The target is the molecular chaperone GrpE, a heat shock protein from Actinomycetes, and its sequence here may cover just one domain: MAPIDHERALADRHALIQLCLYAMDRARSGGVAERIEQGLASVGVHALRPDGQRFDPSLHEAGGAVPTDDAALEGTVAETEVVGFVDHDRLLRAPVVTVYTRR

The starting binder is a nanobody (VHH): EVQLLESGGGLVQPGGSLRLSCAASGFTFEEYYMSWVRQAPGKGPEWVSGIFGRDGLKYYADSVKGRFTISRDNSKNTLYLQMNSLRAEDTAVYYCARVRRSYDDDGVYYLYRGQGTLVTVSS

A model of the two together, with the target as the first chain:
Amino acid sequence: MAPIDHERALADRHALIQLCLYAMDRARSGGVAERIEQGLASVGVHALRPDGQRFDPSLHEAGGAVPTDDAALEGTVAETEVVGFVDHDRLLRAPVVTVYTRR
Amino acid sequence: EVQLLESGGGLVQPGGSLRLSCAASGFTFEEYYMSWVRQAPGKGPEWVSGIFGRDGLKYYADSVKGRFTISRDNSKNTLYLQMNSLRAEDTAVYYCARVRRSYDDDGVYYLYRGQGTLVTVSS
């Protein structure tokens, strides 16, 4: 049996990462989701949770808005609803976040 | 059913202007962050601009700042993009977009997009 070549191994890796993201999103147990996330981290695929950071629409998707009277919070991420992921230096998927907006 | 219908594209010379519209239906428009995304031939999608519903907080990609203006009219359920000082690199299909929840609601979001409207900037 010939060994799997490098390009096919990278493609298989990316396909398995996508399956892990799918499974993580559907996990009914926090422990299962945490294990998948840790496994992804061990191969260089890291979670992106920008809670409290400025909303950056080039990197984040806005799934909702939270009204606030606090001007210091306007335009900042209130909560990450769907965790984003990066593979080393490449964005795999943007997090979906809620953003503080003025009342 | 959520529907988004883009219009206003066309052929224009460099330096010209166009105004895009997006008619939205099937959801409470004023509650949603809305965005414009474009896709040039042979390239992936590129976010252009976004606007929050109630307070009108606006964002622009660096490539369009100062040339494009996003706006919305919540009473008409319509999103707009005024494009001025157009350049050849602005040639793309332009889509308006809104976040869509997945079937299982496990926190997976997808975007609704319309069919798009073609903008061609050519001498």
């Amino acid at each position: 049996m010939a060994p799997i070549d490098h390009e096919r191994a990278l493609a298989d890796r990316h396909a398995l990462i996508q399956l892990c993201l799918y499974a993580m999103d559907r996990a009914r147990s926090g422990g299962v989701a945490e294990r998948i996330e840790q496994g992804l981290a061990s191969v260089g695929v890291h979670a992106l949770r920008p809670d409290g950071q400025r909303f950056d629409p080039s990197l984040h998707e806005a799934g909702g808005a939270v009204p606030t009277d606090d001007a210091a919070l306007e335009g900042t991420v209130a909560e990450t609803e769907v965790v984003g992921f990066v593979d080393h230096d490449r964005l795999l998927r943007a997090p979906v976040v809620t953003v503080y907006t003025r009342r | 059913e959520v529907q988004l219908l883009e219009s206003g594209g066309g052929l224009v010379q460099p330096g010209g202007s166009l105004r895009l519209s997006c008619a939205a239906s099937g959801f409470t428009f004023e509650e949603y962050y809305m965005s414009w995304v474009r896709q040039a031939p042979g390239k992936g999608p590129e976010w252009v601009s976004g606007i929050f519903g109630r307070d009108g907080l606006k964002y622009y990609a660096d490539s369009v700042k100062g040339r494009f203006t996003i706006s919305r009219d919540n009473s008409k359920n319509t999103l707009y993009l005024q494009m001025n000082s157009l350049r050849a690199e602005d040639t793309a299909v332009y889509y308006c977009a809104r976040v869509r929840r997945s079937y299982d609601d496990d926190g997976v979001y997808y975007l609704y997009r319309g069919q798009g409207t073609l903008v061609t900037v050519s001498s």

Numbering runs sequentially along each chain and follows no antibody scheme. The site on the target spans strand residues including Glu61, Ala62, Ala65, Glu81, Val82, Val96, Val99 and Thr101, loop residues Phe55, Pro57 and Glu74, and a helical stretch bearing Asp25 and Arg26. All structures and effects on binding are computed estimates, untested by experiment. Each trial is compared with the reference, the best design so far, which at first is the starting binder.

Trial 1 combines Tyr33→Ile in CDR1 with Asp106→Asn, Val108→Arg and Tyr109→Trp in CDR3. In the reference, Tyr33 rests on target Phe55 and Ala62, Asp106 grazes target Asp25 and Arg26, and Val108 lies against that same Asp25. Tyr109 hydrogen-bonds to target Glu81 and covers target Val82 and Val96. Introducing these replacements is predicted to lower binding sharply. The variant cannot be placed reliably on the target, and the loss cannot be assigned to any one change.

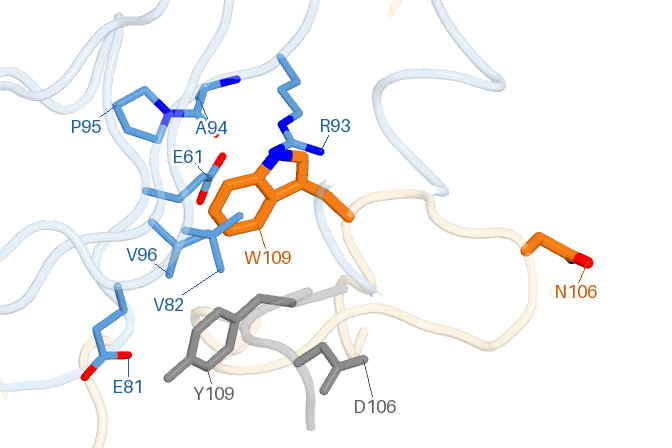
Tyr109→Trp and Asp106→Asn are overlaid on the reference pose near target Glu81, Val82 and Val96, with old side chains gray, new ones orange and target residues blue. Only one of the repeated predictions is pictured each time, with dashes for its possible hydrogen bonds; some don't hold up in repeat predictions, and the text doesn't count them.

Trial 2 makes Val99→Glu in the binder's CDR3, where the valine sits against target Gly63. With this replacement, the complex is expected to be much less stable. No dependable arrangement emerges, but a plausible cause is the cost of confining a carboxylate near target Glu61, which is also negative.

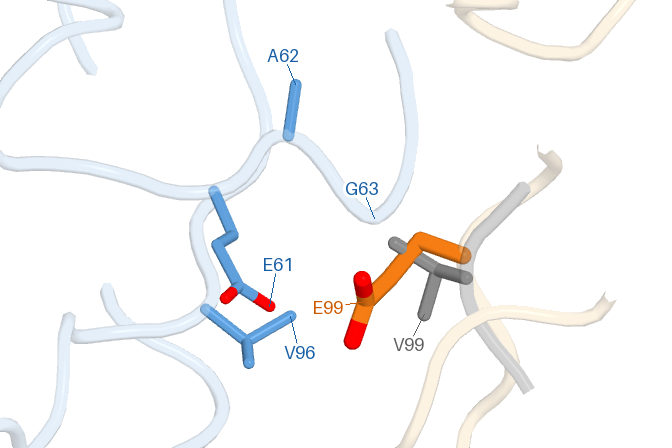
Binder Val99→Glu is shown with target Glu61, Ala62, Gly63 and Val96.

Trial 3 tests Tyr33→His, changing the ring that meets target Phe55 and Ala62. Should it be made, predicted recognition of the target deteriorates greatly. The histidine's contacts are uncertain, though its smaller, more polar ring is probably a poor cover for this nonpolar patch.

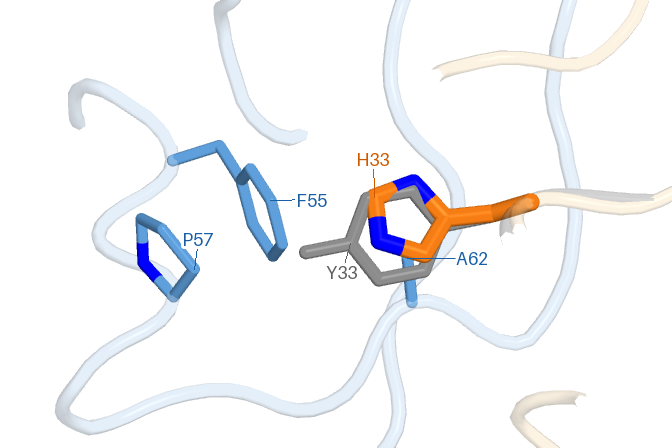
Tyr33→His is overlaid on the reference pose beside target Phe55, Pro57 and Ala62.

Trial 4 brings together Tyr33→Met, Phe52→Tyr, Tyr59→Lys and Arg101→Ile. Like Tyr33, the CDR2 residues Phe52 and Tyr59 touch target Phe55. Phe52 also reaches target Ala62, Ala65, Val99 and Thr101, Tyr59 meets target Pro57, and Arg101 in CDR3 just brushes target Glu81. The set is predicted to weaken binding severely and yields no credible docking. Altering several rings around the same target phenylalanine may break up a shared hydrophobic cluster.

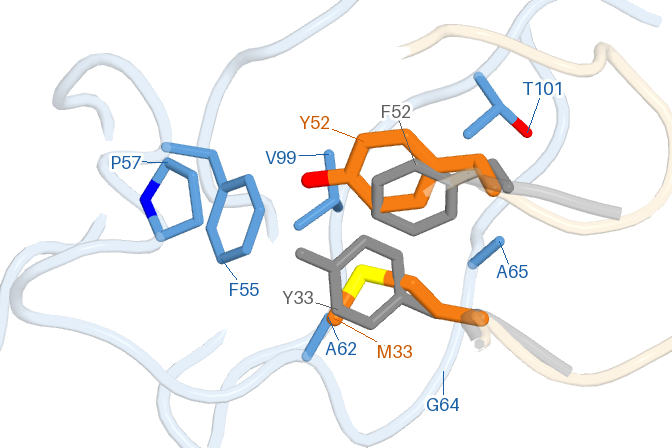
Phe52→Tyr and Tyr33→Met are superimposed on the reference pose with target Phe55, Ala62 and Val99.

Trial 5 makes Phe52→Trp alone, at the ring lying among target Phe55, Ala62, Ala65, Val99 and Thr101. Assuming the binder acquires it, the modeled complex is far less stable. Where the tryptophan would settle is unclear. It is still aromatic and hydrophobic, so its greater bulk is the likely difficulty.

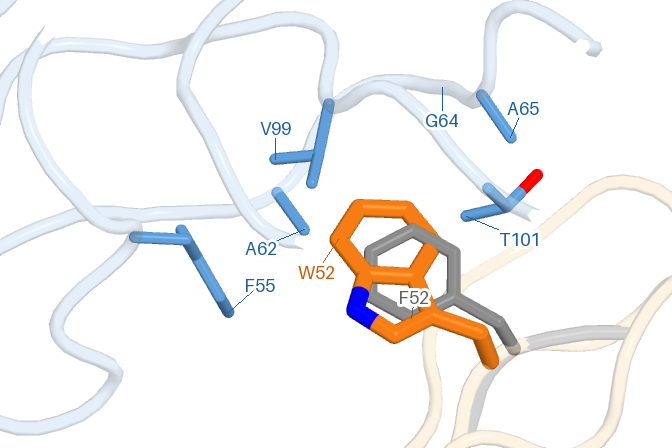
Phe52→Trp appears among target Phe55, Ala62, Ala65, Val99 and Thr101.

Trial 6 introduces Tyr109→Leu, replacing the residue that hydrogen-bonds to target Glu81 and lies over target Val82 and Val96. With this change, recognition is predicted to improve, and the variant becomes the reference. Leu109 leans on target Glu61 instead. Elsewhere, binder Leu57 gains contact with target Glu74, while Phe52 loses target Ala65. The leucine's own contacts do not explain the gain, which may reflect a small shift in how the whole binder sits.

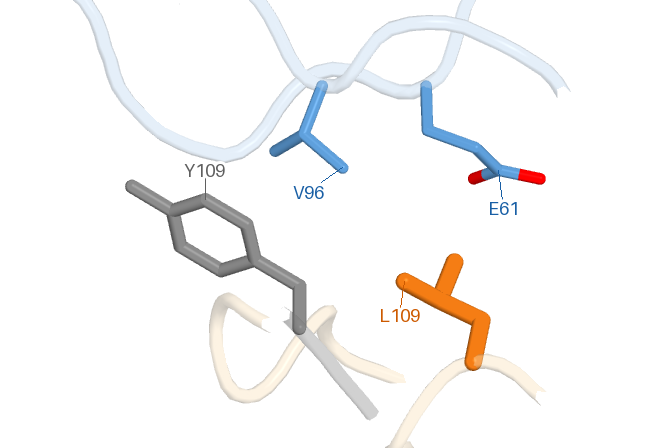
Tyr109→Leu is shown near target Glu61 and Val96, with the earlier binder laid onto the new pose.

Trial 7 applies Tyr33→Asn, Phe52→Pro, Tyr103→Glu and Asp105→Trp to the Leu109 design. Tyr33 and Phe52 share target Phe55 and Ala62. In CDR3, Tyr103 touches target Val82 and Arg93 and hydrogen-bonds to the backbone of target Ala94, while Asp105 meets target Tyr22 and forms a salt bridge with target Arg26. Introducing the group lowers computed binding greatly and leaves the geometry unresolved. Both the aromatic cluster and the CDR3 contacts are probably disturbed.

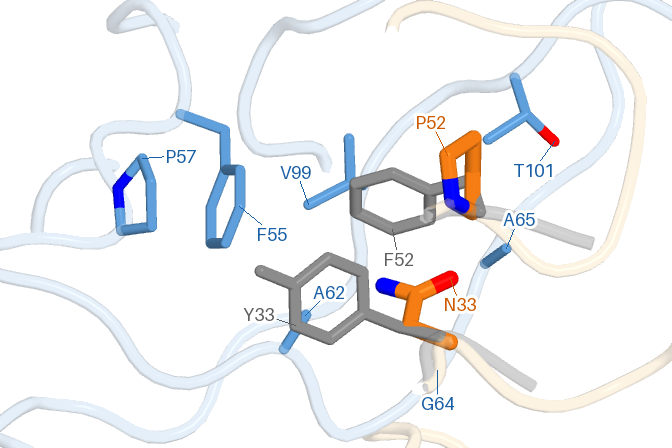
Phe52→Pro and Tyr33→Asn are overlaid on the reference pose near target Phe55, Ala62 and Val99.

Trial 8 combines Tyr33→Thr, Tyr59→Thr, Arg101→Lys and Tyr103→Leu. Tyr33 and Tyr59 both contact target Phe55, Arg101 now forms a salt bridge with target Glu81, and Tyr103 bonds to the backbone of target Ala94. A binder carrying these changes is expected to form a much less stable complex. No trustworthy contacts can be read. Lysine keeps the positive charge, but the short threonines are unlikely to cover what the rings do.

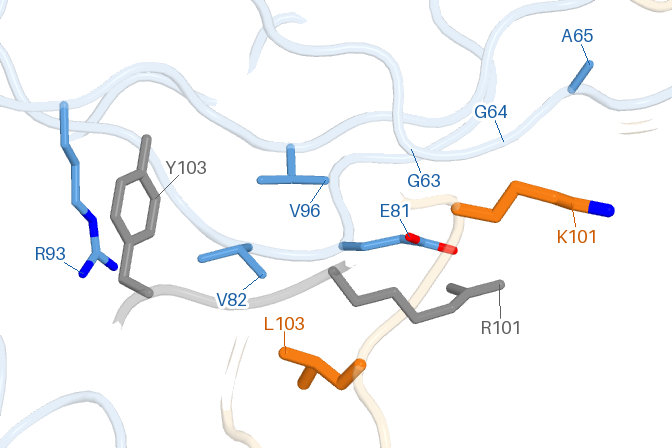
Tyr103→Leu and Arg101→Lys are placed on the reference pose with target Glu81, Val82 and Arg93.

Trial 9 makes Asp55→Tyr, Leu57→Lys, Val99→Ser and Tyr103→Gly. Binder Asp55 touches target Thr101 and Arg102, Leu57 meets target Glu74, binder Val99 meets target Gly63, and Tyr103 lies against target Val82 and Arg93. Should these be made, recognition is predicted to deteriorate markedly. The binder finds no convincing position, so any attraction between Lys57 and target Glu74 is conjecture. Lost CDR3 packing may contribute.

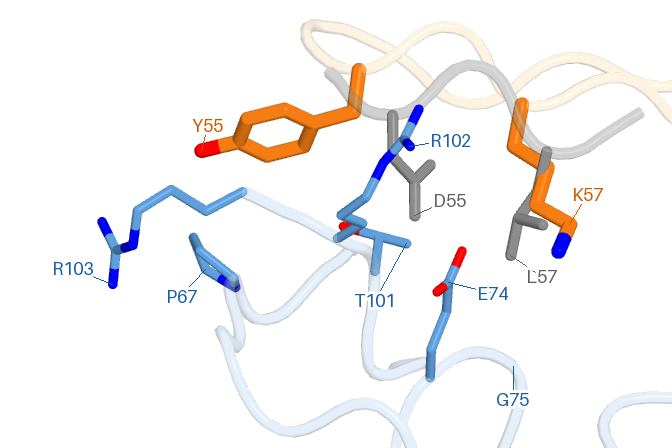
Asp55→Tyr and Leu57→Lys are shown with target Glu74, Thr101 and Arg102.

Trial 10 takes Tyr33→Asn by itself, at the contact with target Phe55 and Ala62. Introducing it is predicted to reduce binding heavily, and the resulting pose is unreliable. As with histidine, a smaller polar side chain seems unable to stand in for the broad face of tyrosine.

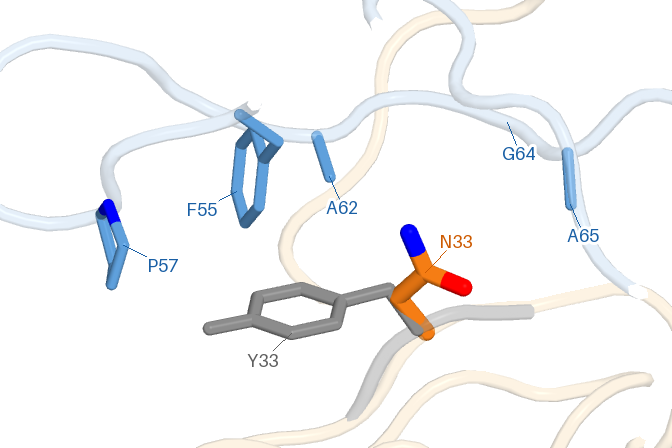
Tyr33→Asn is superimposed on the reference pose beside target Phe55, Pro57 and Ala62.

Trial 11 tests Asp55→Ser in CDR2. The aspartate touches target Thr101 and Arg102, hydrogen-bonds to the latter's backbone, and lies near the like charge of target Glu74. Assuming the binder acquires serine, the complex is expected to be about as stable as before, so the reference stands. Ser55 keeps only target Thr101, while Phe52 regains target Ala65 and binder Val99 leaves target Gly63. Relief from repulsion may roughly offset the lost hydrogen bond.

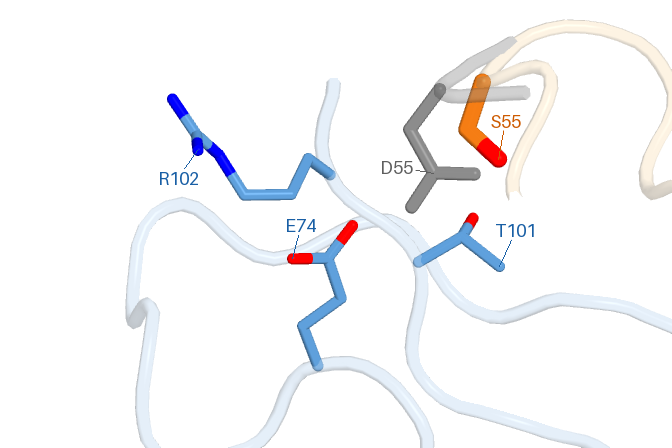
Asp55→Ser appears beside target Glu74, Thr101 and Arg102.

Trial 12 combines Tyr33→Phe, Val99→Ala, Tyr103→Leu and Asp105→Ser. On the target, the old residues respectively engage Phe55 and Ala62; Gly63; Val82, Arg93 and Ala94; and Tyr22 and Arg26. With these made, predicted recognition falls steeply. Phe33 keeps the tyrosine's partners and adds target Pro57, but Ala99 only skims the surface. Leu103 meets target Asp25 and Val82 without the backbone hydrogen bond, Ser105 has no lasting contact, and Leu109 loses target Glu61. Binder Trp47 and Arg101 pick up target Ser58 and Gly63, respectively. Losing the CDR3 hydrogen bond and the salt bridge to target Arg26 is a plausible cause, though the replacements are not separated.

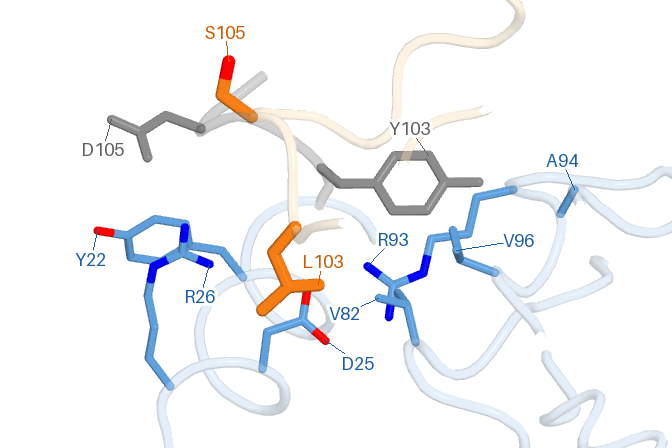
Tyr103→Leu and Asp105→Ser are shown with target Tyr22, Asp25, Arg26, Val82 and Ala94.

Trial 13 makes Phe52→Leu, Leu57→Thr, Tyr59→Thr and Gly107→Leu. Phe52 and Tyr59 adjoin target Phe55, Leu57 rests on target Glu74, and Gly107 lightly touches target Gln18. Introducing the set is predicted to cost a great deal of binding, and no well-defined complex results. Shrinking several CDR2 side chains together probably removes too much nonpolar surface, although the leucine at 107 could also matter.

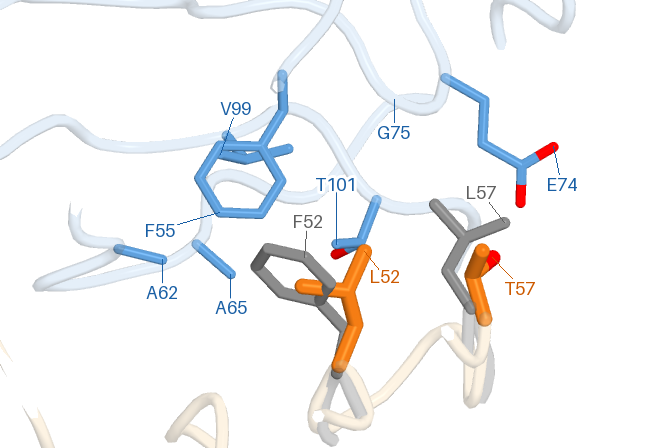
Phe52→Leu and Leu57→Thr are overlaid on the reference pose near target Phe55, Glu74 and Val99.

Trial 14 tests Tyr103→Asp, at the residue touching target Val82 and Arg93 and bonding to the backbone of target Ala94. Once the binder carries it, the modeled complex is far less stable. The new contacts cannot be established. Although target Arg93 offers an opposite charge, a short carboxylate probably cannot reproduce the tyrosine's reach and packing.

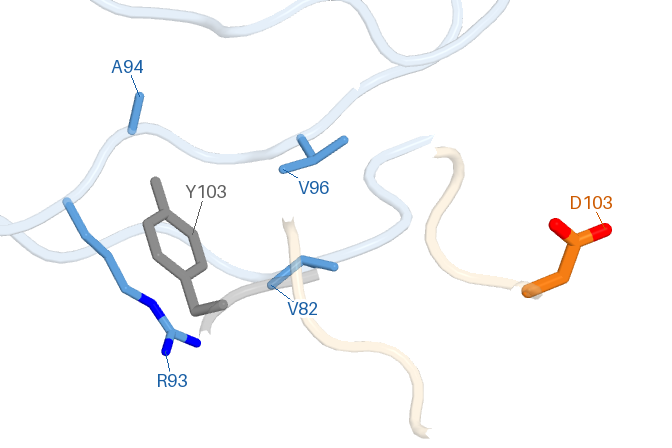
Tyr103→Asp is placed on the reference pose with target Val82, Arg93, Ala94 and Val96.

Trial 15 combines Asp55→Ser, Lys58→Thr, Gly107→Gln and Leu109→Tyr. Asp55 sits by target Glu74, Thr101 and Arg102, Lys58 has no consistent partner, Gly107 grazes target Gln18, and Leu109 touches target Glu61. Should these be made, recognition is predicted to improve greatly, and all are carried forward in the new reference.

Tyr109 now lies across target Glu61, Val82 and Val96 and hydrogen-bonds to the backbone of target Ala94, whereas in the starting binder it bonds to target Glu81. Ser55 touches target Thr101, Thr58 makes no steady contact, and Gln107 only brushes target Gln18. Phe52 regains target Ala65, binder Arg101 takes over from Tyr103 against target Val82, and binder Val99 leaves target Gly63. Serine alone is about neutral in trial 11, and leucine outranks tyrosine in trial 6, so the gain seems to depend on the combination, perhaps through a reseating of CDR3.

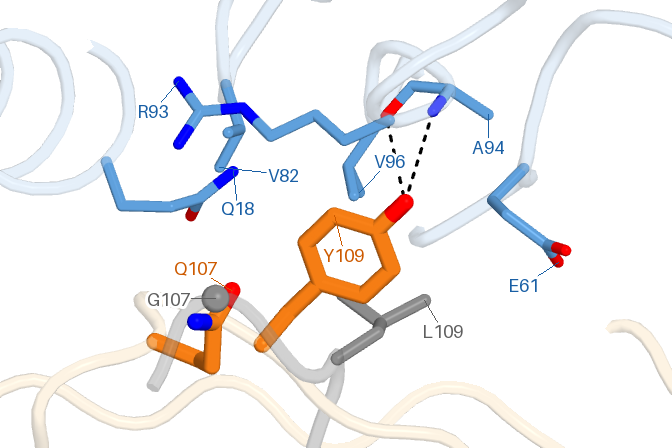
Leu109→Tyr and Gly107→Gln are shown with target Gln18, Glu61, Val82, Ala94 and Val96.

Trial 16 introduces Tyr33→Phe, Arg101→Lys, Asp104→Tyr and Gln107→Asn. Tyr33 covers target Phe55 and Ala62, and Arg101 pairs with target Glu81 while touching target Val82. Asp104 lacks a regular partner, and Gln107 is just within reach of target Gln18. These replacements are predicted to lower binding drastically, with no pose firm enough to explain why. Several look conservative, but the tyrosine's hydroxyl or the arginine's guanidinium group may matter, as may the added bulk at 104.

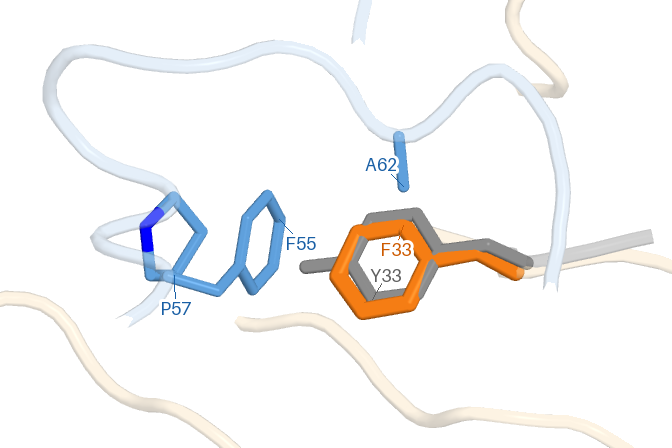
Tyr33→Phe appears with target Phe55, Pro57 and Ala62.

Trial 17 makes Tyr109→Asp, at the ring spanning target Glu61, Val82 and Val96 and bonded to target Ala94. Assuming the binder acquires it, the complex is expected to be less stable. Asp109 holds no persistent contact, and Arg101 loses target Val82, although binder Tyr110 gains target Arg93. Tyrosine and leucine both offer nonpolar surface here, whereas aspartate offers little and may be repelled by the target's nearby glutamates.

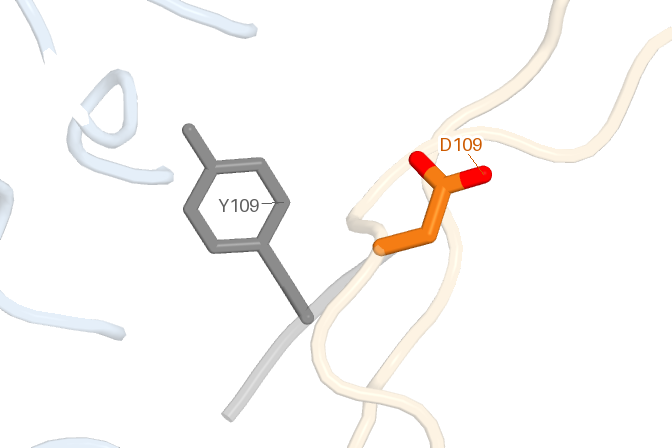
Tyr109→Asp is shown with the earlier binder laid onto the new pose and no target residue close enough to draw.

Trial 18 combines Phe52→Thr, Ser55→Ile, Tyr59→Arg and Tyr103→Arg. Phe52 occupies the patch around target Phe55 and Val99, Ser55 touches target Thr101, Tyr59 covers target Phe55 and Pro57, and Tyr103 now only skims target Arg26. With these made, computed recognition deteriorates severely, and the binder's placement is uncertain. Exchanging the CDR2 rings for polar or charged side chains likely undermines the hydrophobic cluster.

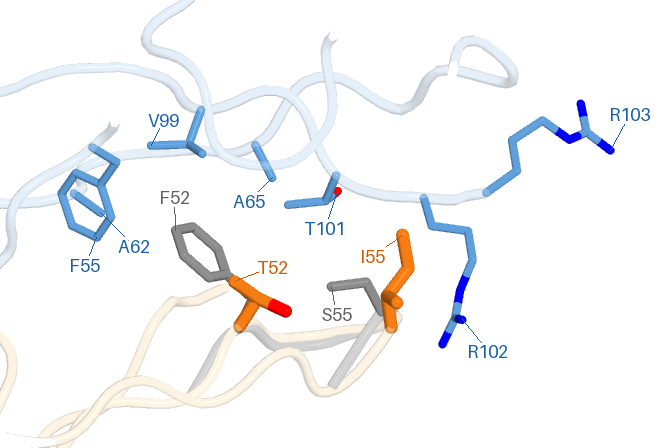
Phe52→Thr and Ser55→Ile are overlaid on the reference pose with target Phe55, Val99, Thr101 and Arg102.

The best design overall comes from trial 15. It differs from the starting binder by Asp55→Ser, Lys58→Thr and Gly107→Gln, and it is predicted to bind far better, with a confidently modeled interface.

Its sequence is: EVQLLESGGGLVQPGGSLRLSCAASGFTFEEYYMSWVRQAPGKGPEWVSGIFGRSGLTYYADSVKGRFTISRDNSKNTLYLQMNSLRAEDTAVYYCARVRRSYDDDQVYYLYRGQGTLVTVSS

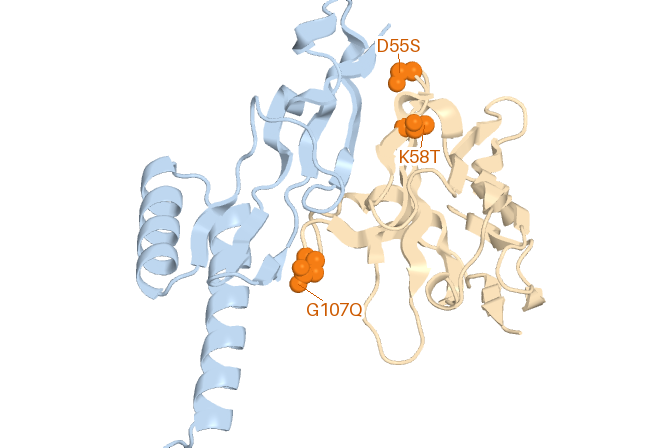
The whole complex shows the target in pale blue and the binder in pale orange, with side chains that differ from the start as orange spheres.

Against this target, the predictions favor an aromatic cluster of binder Tyr33, Phe52 and Tyr59 around target Phe55, with framework Trp47 against target Pro57 and Ser58. They disfavor smaller polar residues at binder position 33 and the larger tryptophan at 52, while support for Tyr59 comes only from its contacts and from combined replacements. At the CDR2 edge, Leu57 lies against target Glu74, and position 55 accepts serine or aspartate, with serine avoiding the like charge.

In CDR3, the models favor valine at 99, arginine at 101 to pair with target Glu81, and tyrosine at 103, with Asp105, Val108 and Leu111 contacting target Arg26, Asp25 and Glu61, respectively. Position 109 suits a sizable side chain with nonpolar surface, and the best predicted combination has tyrosine there alongside Ser55, Thr58 and Gln107. The predictions argue against acidic replacements at binder positions 99, 103 and 109, and against exchanging several of the interface rings at once.